User: The target is an SDR family NAD(P)-dependent oxidoreductase from Bacillus haynesii.

Target sequence: MKKAMIIGASFGIGKALAKQLSAAGVEVGLAARRYELLAKLRDDLPGPSYIKKVDTADSERSSILLKELLDEMNWADAVFICSGVGYLEGEMDWSKEKETIDVNVTGFVSCSNVLMEHFIENGRGHLVGISSIAALRGSGGAVTYAASKAFVSNYLKGLRQKVKKLGCDEIAVTEI

Starting nanobody, numbered sequentially along the chain: EVQLVESGGGLVQAGGSLRLSCVASGINFEFALLAWYRQPPGNERDWVATILEDATSYADSVKGRFTVSRDNAKNTLYLQMNSLEPEDTATYYCWDMVRRIWGQGTLVTVSS

Co-folded model of the target and the binder:
């Protein structure tokens, strides 16, 4: 792994990945909603990095912006899709549920398509998705969040099988 | 010259515990991105657990029973496996994500 894109890089597992990959000598492309957090993270990294303000809730615009980030990086051989949101059940609110679907489902698939197209063109790459469920406060959890992570896990399993059927032996799909 | 060596596997009865070790050599372990995978007999390798700095994550099938940890002074990744079930029978591998290097694996057999 030499160049990785991290989507959702401004906090949590995405921020931790950015720091560890850069310390291991990997060049990183960082995408998230808050540009100022990305700029601060870039300044703290020991190696080369690229940043792009991307909101994966807007899948059409985020696809364009991710392609721009790829062009700035010239290429990537890995992507970590770490973007995700979740709200507790006691906050029943269509706008929060919609945002969860837009980011964790629609946005996830859109990001996967952009990077998979790139990997297929290059004949190699590694797509890594975050399918694990983060603990949320409250009993019963967040219905839409839990469902969205089940979607991600199943999507990644299917994508791995599709890559095998296409004969792309140098492309890996991993959930973590 | 980079190697990952798993150990601590064996035969255990259901409900028992095992602790697996993965010793890394030829790398700066402090900055390694490491994960545990397992391969049940006749199946593909499945993700088990990941550790990044202080952050840990687990597959649903092992959450609450398995704990991943590391000791940087010993260049060692650990997997503590409690409440083992026959379905946990597999060869367990550690994996270096950045270098894409696998260990040779350690066999765990859980009898009913």
């Amino acid at each position: 792994m030499k160049k990785a894109m991290i989507i959702g890089a401004s906090f949590g597992i995405g921020k931790a990945l950015a720091k560890q990959l850069s310390a291991a000598g990997v060049e990183v492309g960082l995408a998230a909603r808050r540009y100022e957090l990305l700029a601060k993270l870039r300044d703290d990294l020991p190696g080369p990095s690229y940043i792009k303000k991307v909101d994966t809730a807007d899948s059409e615009r985020s696809s364009i912006l991710l392609k721009e980030l790829l062009d700035e990086m010239n290429w990537a051989d890995a992507v970590f899709i770490c973007s995700g949101v979740g709200y507790l059940e006691g906050e029943m609110d269509w706008s929060k549920e919609k945002e969860t679907i837009d980011v964790n489902v629609t946005g996830f698939v859109s990001c996967s398509n952009v990077l998979m197209e790139h990997f297929i063109e290059n004949g190699r790459g590694h797509l890594v998705g975050i399918s694990s469920i983060a603990a949320l406060r409250g009993s019963g959890g967040a219905v839409t969040y839990a469902a969205s992570k089940a979607f991600v896990s199943n999507y990644l399993k299917g994508l791995r099988q599709k890559v095998k059927k296409l004969g792309c032996d140098e492309i890996a799909v991993t959930e973590i | 010259e980079v190697q990952l060596v798993e150990s601590g596997g064996g035969l255990v009865q259901a409900g028992g515990s095992l602790r697996l070790s993965c010793v890394a050599s030829g790398i700066n372990f402090e900055f390694a991105l490491l994960a545990w995978y397992r391969q049940p007999p006749g199946n593909e390798r499945d993700w088990v657990a990941t550790i990044l700095e202080d952050a840990t994550s687990y597959a649903d099938s092992v959450k609450g029973r398995f704990t991943v940890s590391r000791d940087n002074a010993k260049n060692t990744l650990y997997l503590q496996m409690n409440s083992l079930e026959p379905e946990d029978t597999a060869t367990y591998y550690c994996w270096d994500m950045v270098r894409r290097i696998w260990g040779q694996g350690t066999l765990v057999t859980v009898s009913s």

None of these binders has been made or tested, and all structures and binding effects are computed predictions.

The first step is Phe31Thr/Ser57Leu, in CDR1 and CDR2. The starting design has no reliable placement, so neither old residue has known contacts. Would this pair impair recognition of the target?

Expert: No, predicted recognition improves, and this variant becomes the parent. Thr31 rests against target Ala23, and Leu57 against target Ile13. Both suit a largely nonpolar helical surface, though their contributions can't be separated here.

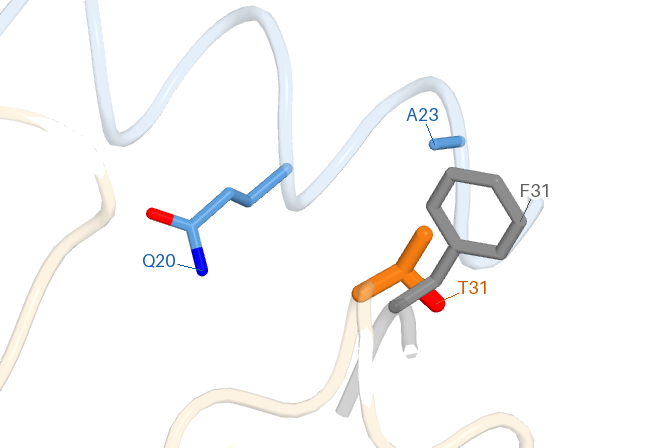
Phe31Thr beside target Gln20 and Ala23, with old side chains gray, new ones orange and target residues blue. In every panel, a dashed line is a polar contact in that particular model; the text counts only contacts that most of the models share.

User: Thr31 touches target Ala23, and Leu52 in CDR2 lies against target Ala16 and Leu17. What is the expected outcome of Thr31Asn/Leu52Phe?

Expert: Binding is likely impaired relative to the parent. The nanobody no longer settles into a dependable position. Phenylalanine may crowd the helix, or asparagine may be too polar beside Ala23.

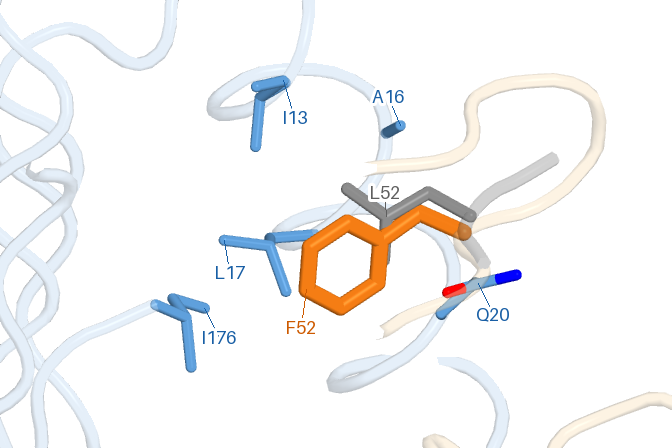
Leu52Phe with target Ala16, Leu17 and Gln20.

User: Give me a call on Leu57Asp, which replaces the leucine touching target Ile13: keep, cut or indifferent?

Expert: Cut; predicted binding worsens sharply, and the placement becomes uncertain. A carboxylate is costly to strip of water and probably gains nothing in return from an isoleucine.

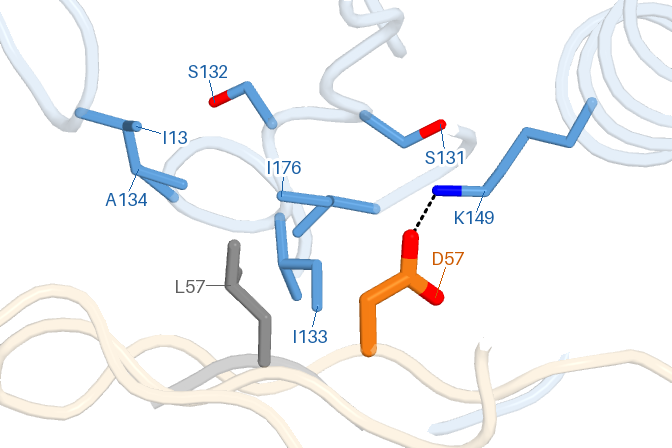
Leu57Asp with target Ile13, Ala134 and Lys149.

User: Leu33 in CDR1 sits against target Gln20 and Leu21. Does Leu33Gln gain or lose affinity?

Expert: It loses a great deal of predicted affinity, and no convincing complex emerges. Glutamine is similar in size, which suggests that leucine's nonpolar character is what matters.

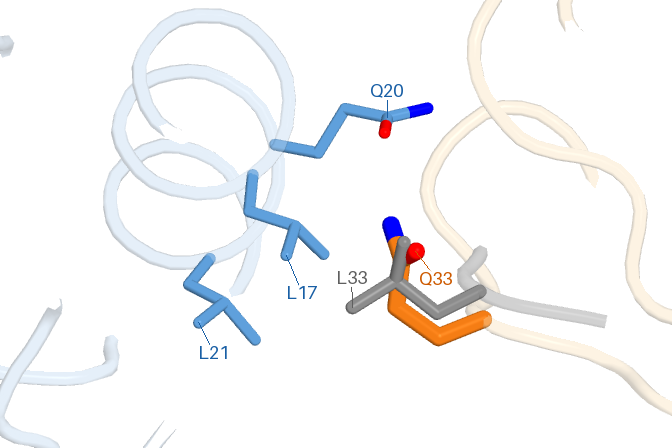
Leu33Gln with target Leu17, Gln20 and Leu21.

User: What happens to binding with Leu52Gly, which removes the side chain covering target Ala16 and Leu17?

Expert: It likely falls steeply, again without a trustworthy placement. Glycine probably leaves that hydrophobic patch uncovered and may also loosen CDR2.

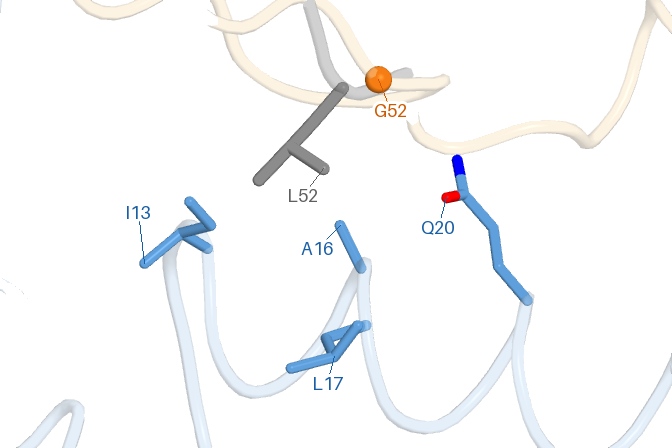
Leu52Gly with target Ile13, Ala16, Leu17 and Gln20.

User: Arg100 in CDR3 leans on His126, in a target strand. Would Arg100Asn be a gain or a loss?

Expert: A predicted gain, so it joins the parent. Asn100 touches the same histidine, and the contacts don't explain the difference. A shorter, neutral side chain may simply be easier to accommodate.

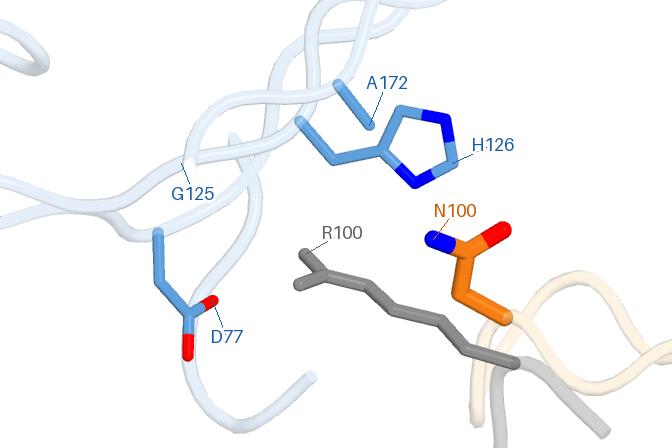
Arg100Asn with target Asp77, His126 and Ala172.

User: Val98 in CDR3 shares a backbone-to-backbone hydrogen bond with target Met1. Val98Leu would impair recognition. True?

Expert: Not true; recognition is predicted to improve, and Leu98 is carried forward. The hydrogen bond persists, while Thr31 slips off target Ala23. No new contact accounts for the gain, though leucine may offer more nonpolar surface to its surroundings.

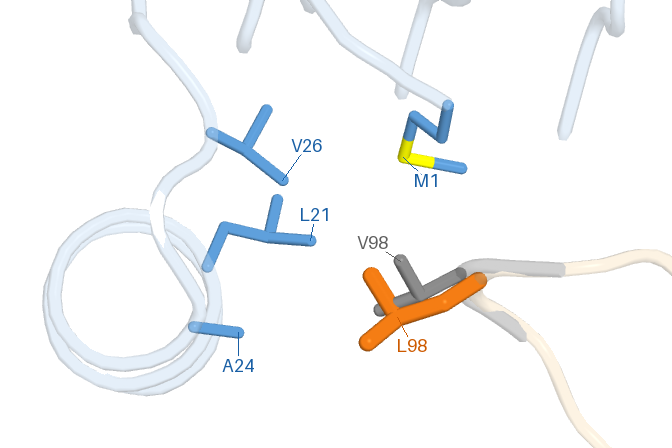
Val98Leu with target Met1, Leu21, Ala24 and Val26.

User: Leu33 touches target Gln20 and Leu21, and Leu52 now touches target Ala16, Leu17 and Gln20. How should Leu33Ile/Leu52Ile compare with the parent?

Expert: Binding is likely comparable, so the parent stays. Ile33 keeps the same partners, while Ile52 gives up only Gln20. Thr31 regains target Ala23, and binder Glu53 reaches target Lys19. Both sites seem to tolerate different branching when size and hydrophobicity are preserved.

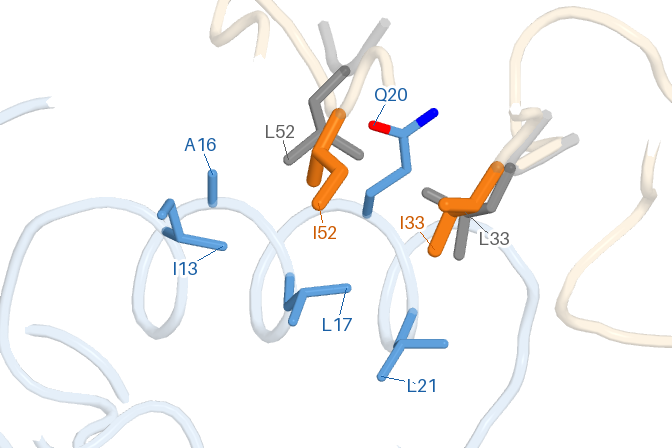
Leu33Ile/Leu52Ile with target Ala16, Leu17, Gln20 and Leu21.

User: Trp95 in CDR3 spans target His126, Thr174 and Ile176. Keep, cut or indifferent on Trp95Lys?

Expert: Cut; modelled binding is much worse on this parent. Lys95 hydrogen-bonds to Thr174 but loses the ring's packing. Binder Met97 leaves target Phe80, and Leu33 shifts from target Gln20 and Leu21 to Leu17 and Phe80. In this setting, the new bond apparently can't make up for the lost nonpolar contact.

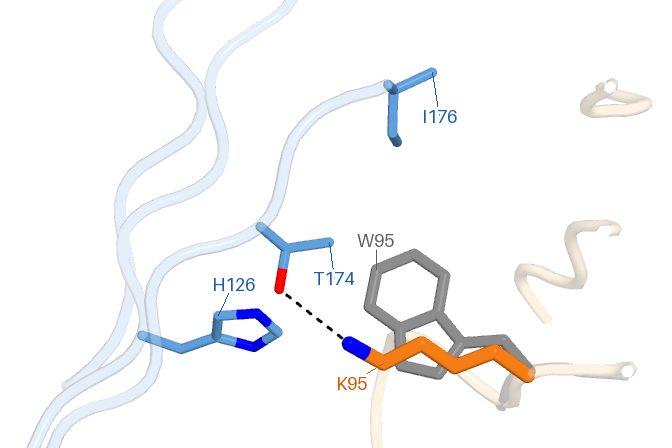
Trp95Lys with target His126, Thr174 and Ile176.

User: Does Leu33Ile/Leu52Gly gain or lose affinity? The parent's Leu33 still meets target Gln20 and Leu21, and its Leu52 meets target Ala16, Leu17 and Gln20.

Expert: It loses heavily in predicted affinity. Ile33 holds its contacts, but Gly52 only grazes Gln20, whose hydrogen bond to the binder backbone moves from Glu53 to Ala55. Glycine is the likely cause, since it was harmful alone and Ile33 was tolerated alongside Ile52.

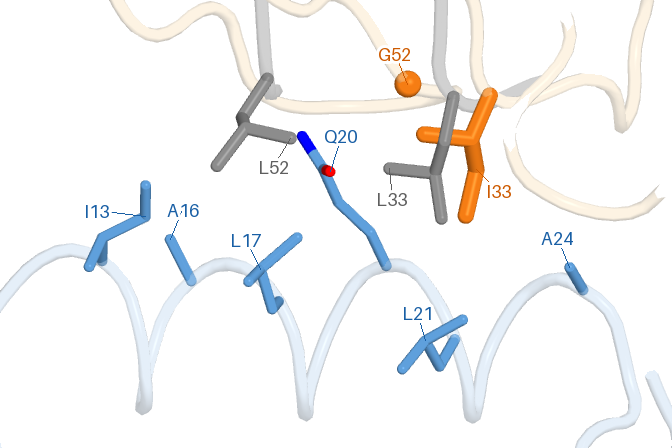
Leu33Ile/Leu52Gly with target Ala16, Leu17, Gln20 and Leu21.

User: Leu98 has the backbone hydrogen bond to target Met1. What happens to binding with Leu98Asp?

Expert: It likely drops a long way. The bond survives, and Leu33 even picks up target Leu17, so lost contacts don't explain it. A charge is probably unwelcome in this nonpolar neighborhood.

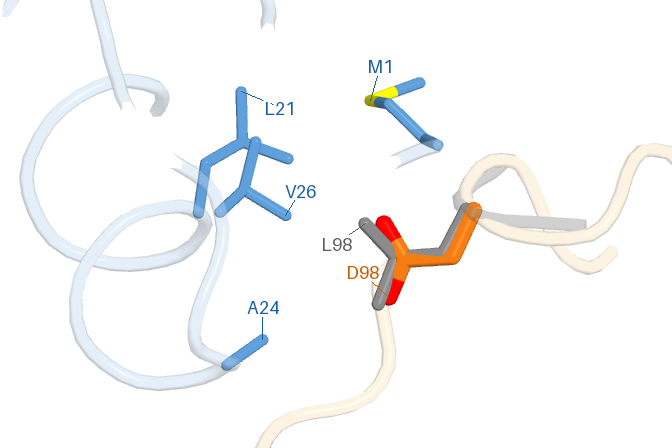
Leu98Asp with target Met1, Leu21, Ala24 and Val26.

User: Glu53 in CDR2 rests on target Gln20 and hydrogen-bonds to it through the backbone. Is Glu53Tyr a gain or a loss?

Expert: Neither; predicted binding is about the same, and Glu53 stays. Tyr53 preserves both interactions, while Thr31 gains target Ala23 and Leu52 gains target Ile13. A bond made by the backbone can persist with very different side chains, which may explain the tolerance.

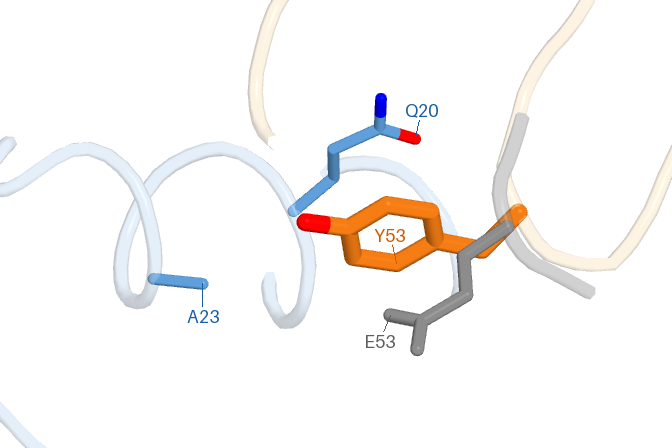
Glu53Tyr with target Gln20 and Ala23.

User: Leu57 touches target Ile13 and Ala134, Trp95 covers target His126, Thr174 and Ile176, and Met97 in CDR3 meets target Phe80. Leu57Tyr/Trp95Ser/Met97Thr would impair recognition. True?

Expert: True, it is predicted to be severely impaired. Tyr57 keeps only Ile13, Ser95 finds no lasting partner, and Thr97 touches Ile176 instead of Phe80. Thr31 and Leu33 also lose contacts on the target helix, despite a new salt bridge between binder Asp46 and target Lys157. Shrinking both CDR3 residues plausibly leaves the strands poorly covered, but no single mutation can be blamed.

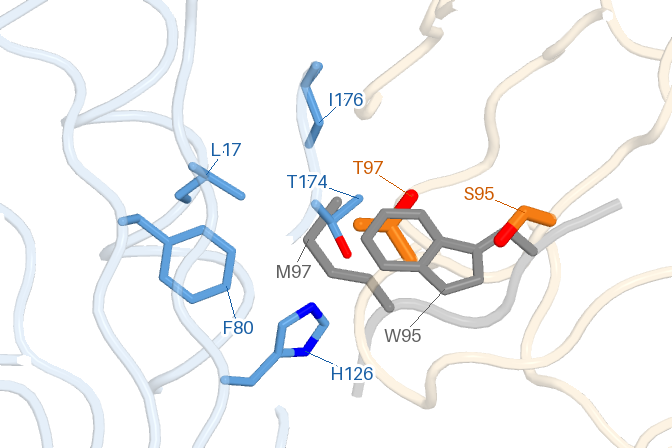
Trp95Ser/Met97Thr with target Phe80, His126, Thr174 and Ile176.

User: Leu52 lies on target Ala16, Leu17 and Gln20, Ala55 in CDR2 has no stable contact, and Leu98 bonds to the backbone of target Met1. What do you expect from Leu52Ile/Ala55Val/Leu98Ile?

Expert: Binding is likely improved, and all three enter the parent. Ile52 keeps Ala16 and Leu17, Val55 brushes target Ile13 and Ala16, and Ile98 adds target Leu21 while retaining its hydrogen bond. Leu33 moves from Gln20 and Leu21 toward Leu17, and Asn100 leaves target His126. The branched side chains may fit the helix better as a set, though their shares are unknown.

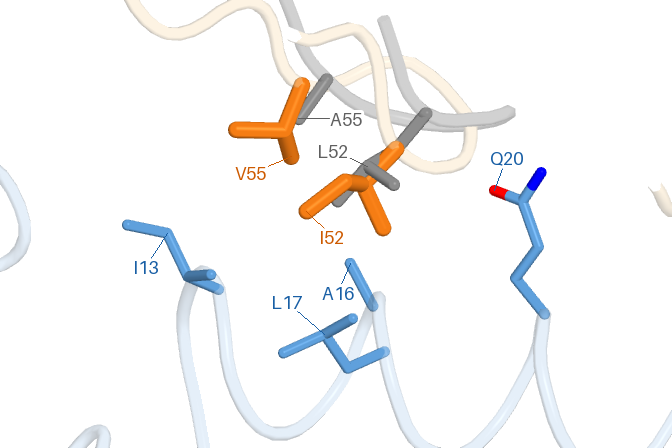
Leu52Ile/Ala55Val with target Ile13, Ala16, Leu17 and Gln20.

User: Leu33 now contacts target Leu17 and Phe80. Glu53 touches target Ala16 and Lys19, with its backbone bond to Gln20. What's your call on Leu33Trp/Glu53Tyr?

Expert: Cut; predicted binding is far weaker, with no well-defined placement. Tyr53 was tolerated on an earlier parent, so suspicion falls on tryptophan, which may be too bulky between Leu17 and Phe80.

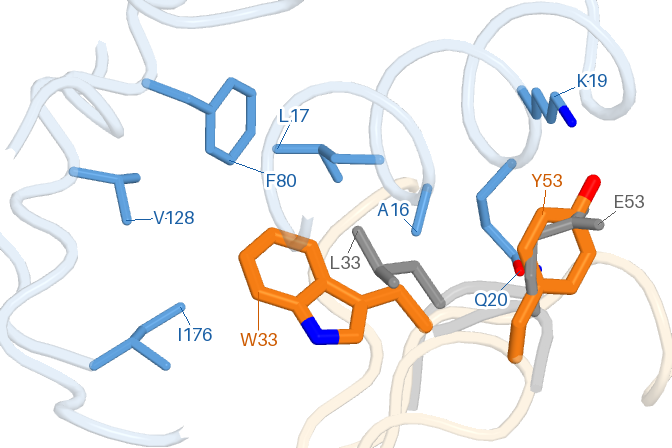
Leu33Trp/Glu53Tyr with target Leu17, Lys19, Gln20 and Phe80.

User: Ile52 covers target Ala16 and Leu17, Tyr58 in CDR2 skims target Ser132, and Ile98 touches target Leu21 and bonds to Met1. Does Ile52Leu/Tyr58Thr/Ile98Gly gain or lose affinity?

Expert: It loses much of its predicted affinity. Leu52 holds only Leu17, Thr58 still skims Ser132, and Gly98 keeps the backbone bond but loses Leu21. Glu53's bond to target Gln20 also disappears. Leu52 served well earlier, so the missing side chain at 98 is a plausible cause, though Thr58 may contribute.

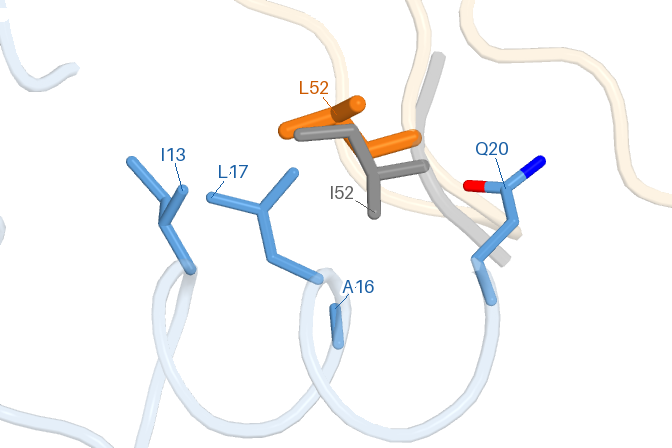
Ile52Leu with target Ile13, Ala16, Leu17 and Gln20.

User: In this parent, Trp95 lies against target His126 and Thr174, and Met97 against target Phe80 and Ile176. What happens to binding with Trp95Lys/Met97Ile?

Expert: It likely goes up, and both mutations are kept. Lys95 hydrogen-bonds to Thr174. Ile97 contacts Phe80, Ile176 and now target Val128, and its backbone bonds to His126. Binder Asp46 forms a salt bridge with target Lys157, Asn100 returns to His126, and Ile98 trades its bond to target Met1 for packing.

Trp95Lys alone was very unfavorable earlier, when Met97 came away from Phe80. Ile97 may secure the packing that makes lysine useful, but the parent has changed too, so that remains an inference.

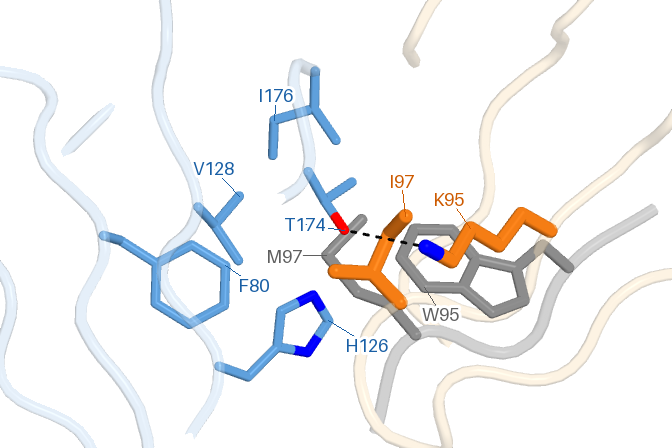
Trp95Lys/Met97Ile with target Phe80, His126, Val128, Thr174 and Ile176.

User: Which design is best overall, and what does this target want from a binder?

Expert: The best is that last variant: EVQLVESGGGLVQAGGSLRLSCVASGINFETALLAWYRQPPGNERDWVATIIEDVTLYADSVKGRFTVSRDNAKNTLYLQMNSLEPEDTATYYCKDIIRNIWGQGTLVTVSS

It carries Phe31Thr/Leu52Ile/Ala55Val/Ser57Leu/Trp95Lys/Met97Ile/Val98Ile/Arg100Asn. It is predicted to bind far better than the start, with a confidently modelled interface.

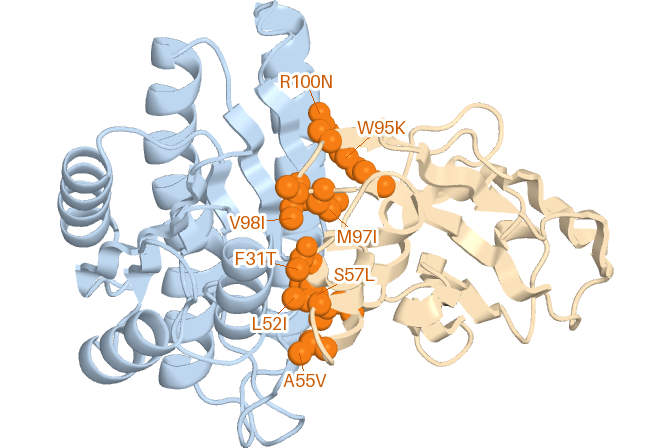
The whole final complex, with the target pale blue, the binder pale orange and side chains that differ from the start as orange spheres.

The predictions favor medium-sized aliphatic side chains along the target's helical surface from Ile13 to Ala24. That means leucine or isoleucine at binder positions 33, 52 and 98, and leucine at 57 against target Ile13. Thr31 sits by target Ala23 and Ala24, while position 53 bonds to target Gln20 through its backbone and can accept glutamate or tyrosine.

On the target's strands, they favor binder Ile97 against Phe80 and Val128, paired with Lys95 bonding to Thr174, and Asn100 beside His126. The unchanged framework adds polar support, with binder Asp46 and Asp60 forming salt bridges to target Lys157 and Lys149.

They disfavor aspartate at binder positions 57 and 98, glutamine at 33, glycine at 52, and replacing Trp95 with lysine in the earlier, Met97-bearing design. Large aromatics at 33 or 52 and glycine at 98 also look risky, although these appear only alongside other mutations.